The target is an Amphi-Trp domain-containing protein from Planctomycetota.

Target sequence: MTESRSHAVRLTFAEEADLEDERLRETVLAAAHGIAERTGVELERVSIDDRRLEINVKGPQILSLGLAAELRRNTDQWHRDGRGVPLWIAPDPPRDDPGSDDP

Starting nanobody binder, numbered sequentially along its chain: EVQLVESGGGLVQPGGSLTLSCAASGFTFDIRVMAWYRQAPGKKRELVAGIFRSGRPVYMDSVKGRFTISRDNAKNSVYLQMNSLRAEDTAVYYCAAISRSDLTKEYWGQGTLVTVSS

All structures and binding outcomes here are computed predictions, not laboratory measurements.

What do V33I, R56I and S101R do to the starting binder?

Computed binding goes down, so the start remains the parent sequence. There, V33 rests against target I62, and R56 forms a salt bridge with target E70 while lying near the like-charged R38 and R73. The mutant cannot be placed reliably, leaving the cause unclear.

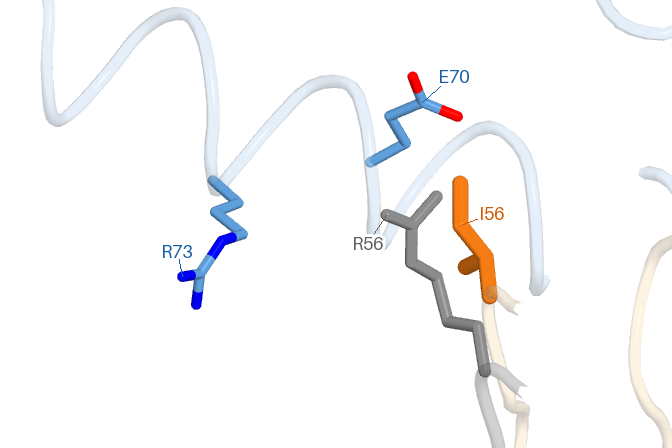
R56I beside target E70 and R73, with the old side chain gray, the new one orange and target residues blue. The close-ups each come from a single predicted structure, whose polar contacts are dashed; only those that persist from model to model count as bonds in the text.

What about R56I and S101R together with R100T and E106L?

The predicted effect is positive, and this mutant becomes the parent sequence. In CDR2, I56 gives up the salt bridge but probably relieves repulsion from the target's arginines. In CDR3, L106 keeps the contact with target P60 and adds target D101, which glutamate might repel. The binder shifts, and its Y37 hydrogen-bonds to that aspartate. Neither T100 nor R101 makes steady contact.

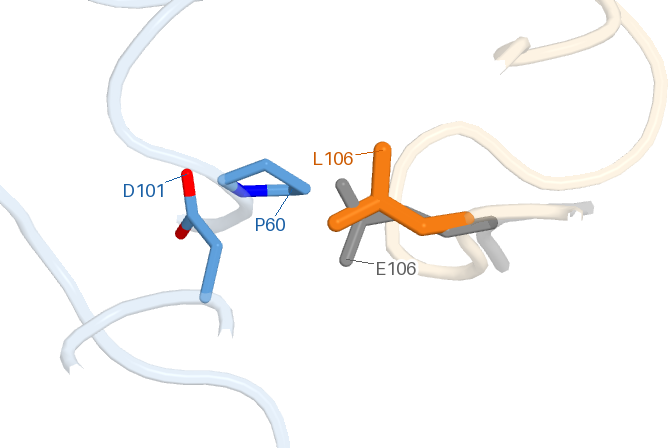
E106L near target P60 and D101, with the old binder overlaid on the new pose.

How does the binder respond to R32N, S99E and T104V?

Predicted binding is stronger, and all three mutations carry forward. In CDR1, N32 still touches target T39 and adds a hydrogen bond to its backbone. Where T104 only grazes the target, V104 packs against its P60 and L63, a nonpolar patch that plausibly prefers a methyl to a hydroxyl. E99 makes no steady contact. As the pose shifts, binder T100 also hydrogen-bonds to the target's T39 backbone, while Y37 trades target D101 for P103.

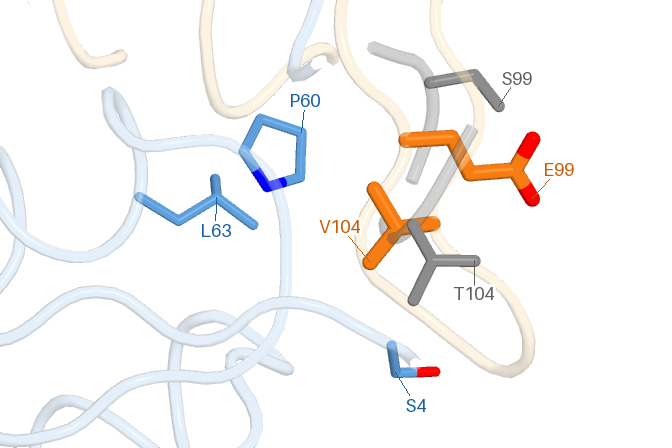
T104V and S99E with target S4, P60 and L63.

What follows from P57L and I98V?

Computed binding goes up, making this the parent sequence. L57 merely brushes target A69, while the smaller V98 keeps target L63 and gains P60. The binder may sit more snugly: I56 now meets target G66, and T100 hydrogen-bonds to the backbone of target G40. Neither mutation can be credited alone.

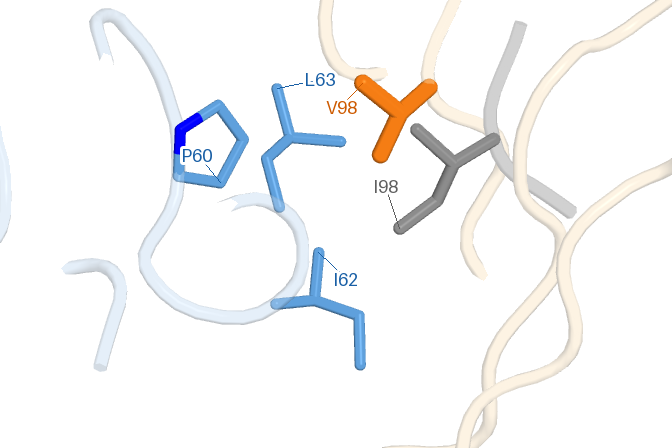
I98V with target P60, I62 and L63.

What happens with V98A and L106P?

Computed binding goes down sharply, and the parent sequence stays. Alanine seems too short to reach target P60 and L63. Proline, which has no backbone NH, loses L106's backbone hydrogen bond with target M1 and most of its contact with P60.

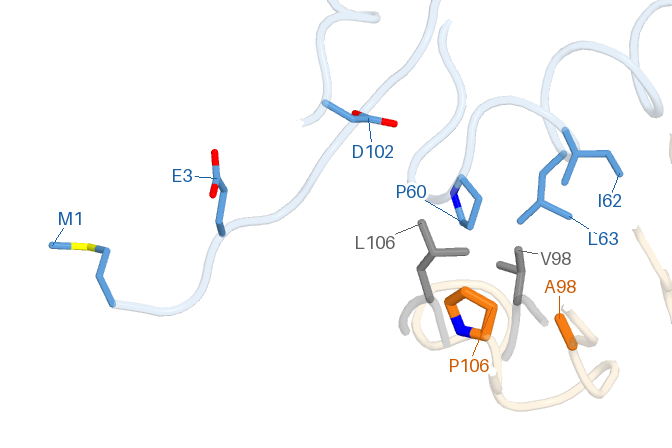
L106P and V98A near target M1, P60 and L63.

How does a mutant with S54R, I56V and L106Y fare?

Predicted binding is weaker, so it is set aside. R54 gains a hydrogen bond with target R73 but brings positive charge near target R38. V56 touches target A69 instead of G66, and Y106 keeps target P60 but loses the bond to M1. Binder F52 and V98 both slip off target L63, which may outweigh the new contacts.

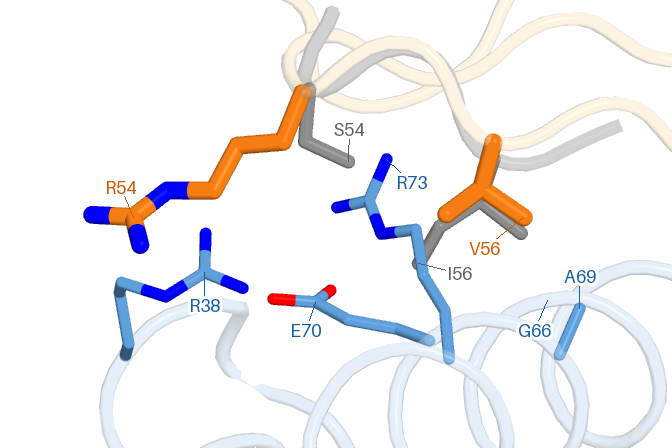
I56V and S54R near target R38, A69, E70 and R73, with the old binder overlaid on the new pose.

What is the effect of F52N, V98I, V104I and L106E?

The predicted effect is strongly negative, and none is kept. In the parent sequence, F52 lies against I62, L63 and G66 on a target helix. Small, polar asparagine probably covers that surface poorly, but with four mutations and no dependable pose, this is only an inference.

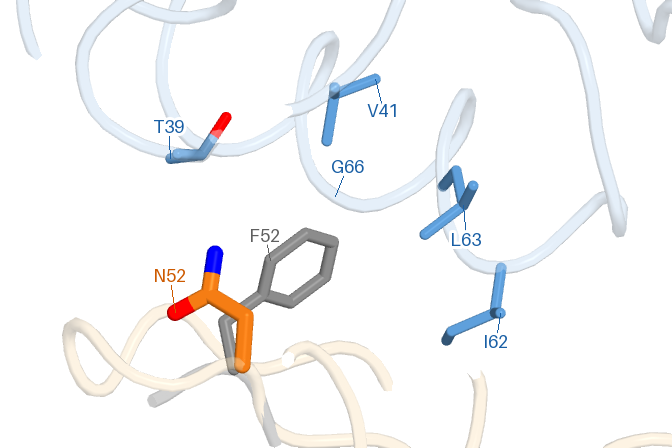
F52N overlaid on the parent's pose, near target I62, L63 and G66.

And if CDR2 takes G50N, F52E and I56L?

Predicted binding is much weaker, and the parent sequence stands. The binder adopts a different pose, with N50 against target L65, E52 in a salt bridge with target R72, and L56 against target R72 and P91. The new charge pair apparently cannot replace the ring's nonpolar packing.

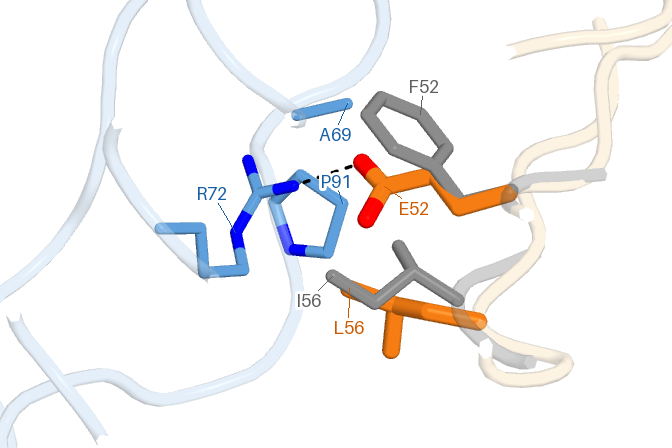
F52E and I56L near target A69, R72 and P91, with the old binder overlaid on the new pose.

What do F52L and V104I do?

Computed binding goes down steeply, so both are dropped. In a different pose, L52 sits on target L65 and A69. V104 pairs its backbone with target E3 and packs against G59 and P60, whereas I104 pairs with target T39. Staying hydrophobic seems insufficient, and shape probably matters at one or both positions.

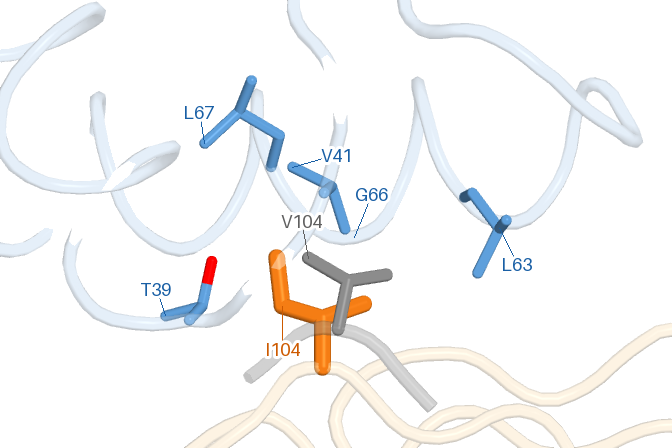
V104I near target T39, V41 and L67, with the old binder overlaid on the new pose.

What comes of G50W and T100R?

The predicted effect is negative by a wide margin, and neither is retained. G50 lies just beside target I62, where tryptophan may not fit, and arginine could disrupt T100's hydrogen bond to target G40. No reliable pose emerges to test either idea.

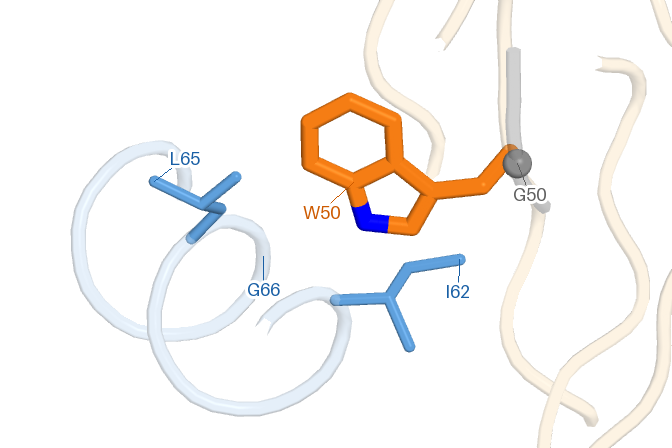
G50W with target I62, L65 and G66.

How about D30S, V33T, T100L and L106E?

Computed binding goes down, leaving the parent sequence unchanged. Position 30 makes no steady contact either way, and T33 still meets target I62. L100 keeps target L63 but, lacking a hydroxyl, loses the bond to G40, while E106 keeps target P60 but loses the bond to M1. Those missing hydrogen bonds may explain the decline.

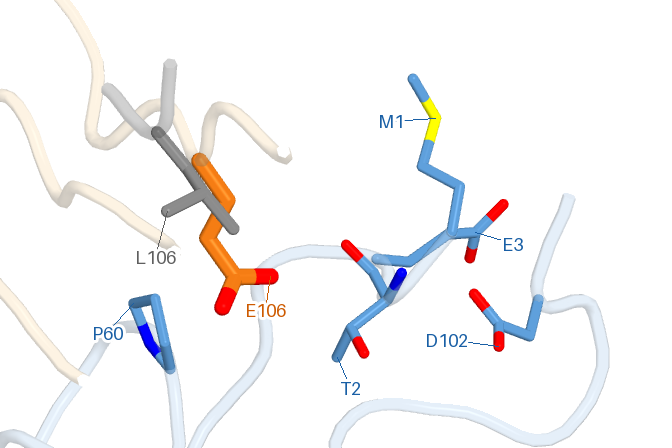
L106E near target M1, P60 and D102.

Where do F52Y, I56R, T100K and K105W lead?

Predicted binding is far weaker, and the mutant is discarded. Tyrosine adds a hydroxyl to a ring on a nonpolar surface, R56 restores an earlier positive charge, and lysine replaces the hydrogen-bonding T100. K105 has little contact to lose. With the placement uncertain, these effects cannot be separated.

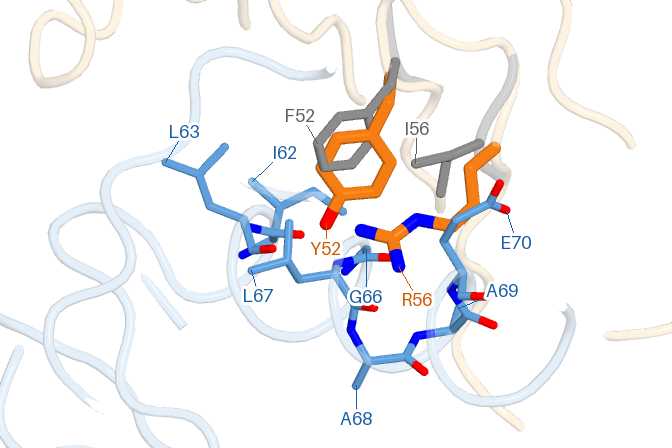
F52Y and I56R overlaid on the parent's pose, near target I62, L63, G66 and E70.

What if the mutations are F52Q and K105Q?

Computed binding goes down a long way, and neither carries forward. The mutant has no convincing pose. Because K105 only skims target M1 and T2, losing F52's packing on the helix is the likelier cause.

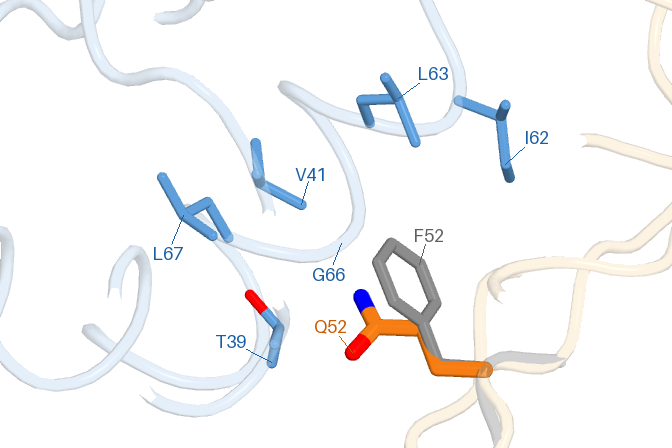
F52Q overlaid on the parent's pose, near target I62, L63 and G66.

How do I56G, V58I and V104W play out?

Their predicted effect is strongly negative, so the parent sequence holds. Glycine removes the side chain lying on target G66 and E70, isoleucine adds bulk beside target I62 and L65, and tryptophan may crowd the backbone pairing with target E3. Without a trustworthy pose, these explanations remain tentative.

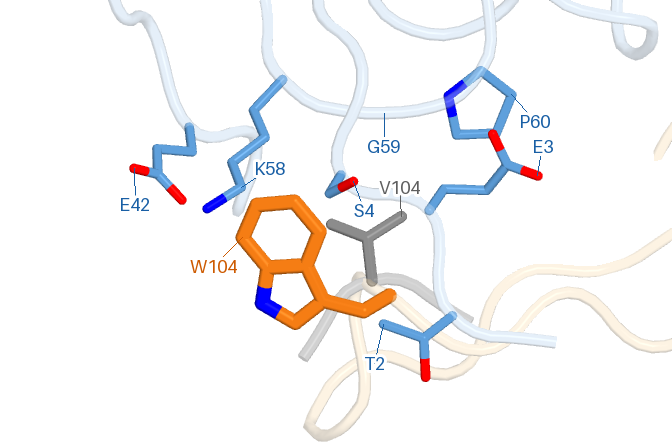
V104W overlaid on the parent's pose, near target E3, G59 and P60.

What results from F52R, I56L, L57A and T100L?

Predicted binding is much weaker, and all four are dropped. Arginine would put charge on the nonpolar patch under F52, and leucine lacks T100's hydroxyl. The mutant's placement is too uncertain to confirm either cost.

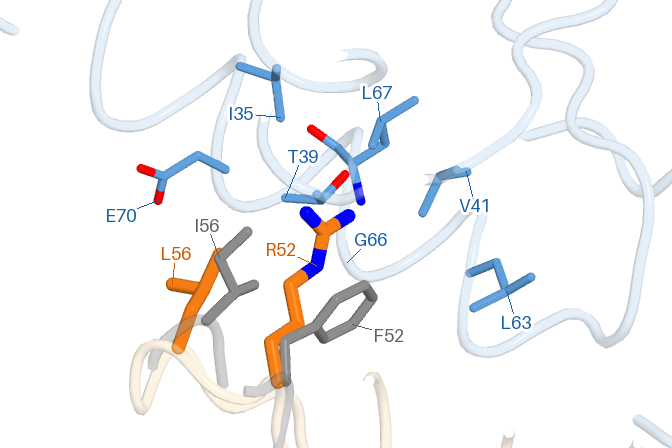
F52R and I56L overlaid on the parent's pose, near target L63, G66 and E70.

What do S54Q, I56N and K105Q bring?

Computed binding goes down greatly, and the parent sequence remains. S54 and K105 hardly touch the target, so suspicion falls on polar asparagine replacing I56 against target G66 and E70, though no reliable pose supports this.

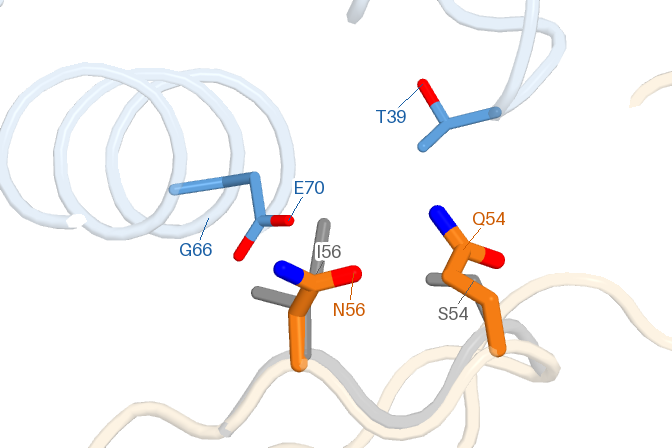
I56N and S54Q overlaid on the parent's pose, near target T39, G66 and E70.

Which design comes out best overall?

It is the mutant carrying R32N, R56I, P57L, I98V, S99E, R100T, S101R, T104V and E106L. Its predicted binding is far stronger than the start's, and its interface is modelled with confidence.

Final sequence: EVQLVESGGGLVQPGGSLTLSCAASGFTFDINVMAWYRQAPGKKRELVAGIFRSGILVYMDSVKGRFTISRDNAKNSVYLQMNSLRAEDTAVYYCAAVETRDLVKLYWGQGTLVTVSS

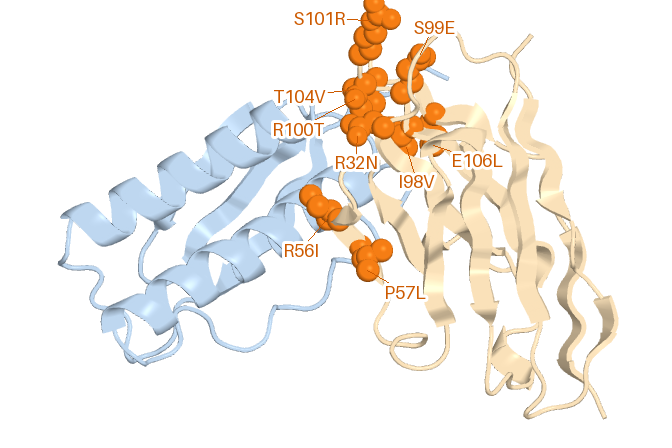
The final complex, with the target pale blue, the binder pale orange and side chains that differ from the start as orange spheres.

What does this target want from a binder?

The predictions favor nonpolar cover for target P60 and the helix bearing I62, L63, L65 and G66. On the binder, that means phenylalanine at 52, supported by V33, L47, I56, V58 and V98. They also favor small polar side chains, N32 and T100, that hydrogen-bond to the target backbone at T39 and G40. Aliphatic V104 and L106 complete the interface, packing on target P60 while their backbones pair with target E3 and M1.

The predictions disfavor every mutant that replaces F52, as well as those with added bulk at binder positions 50 or 104, alanine at 98, or replacements for I56, T100 or L106. Since the mutations always come in groups, each single-position preference is an inference.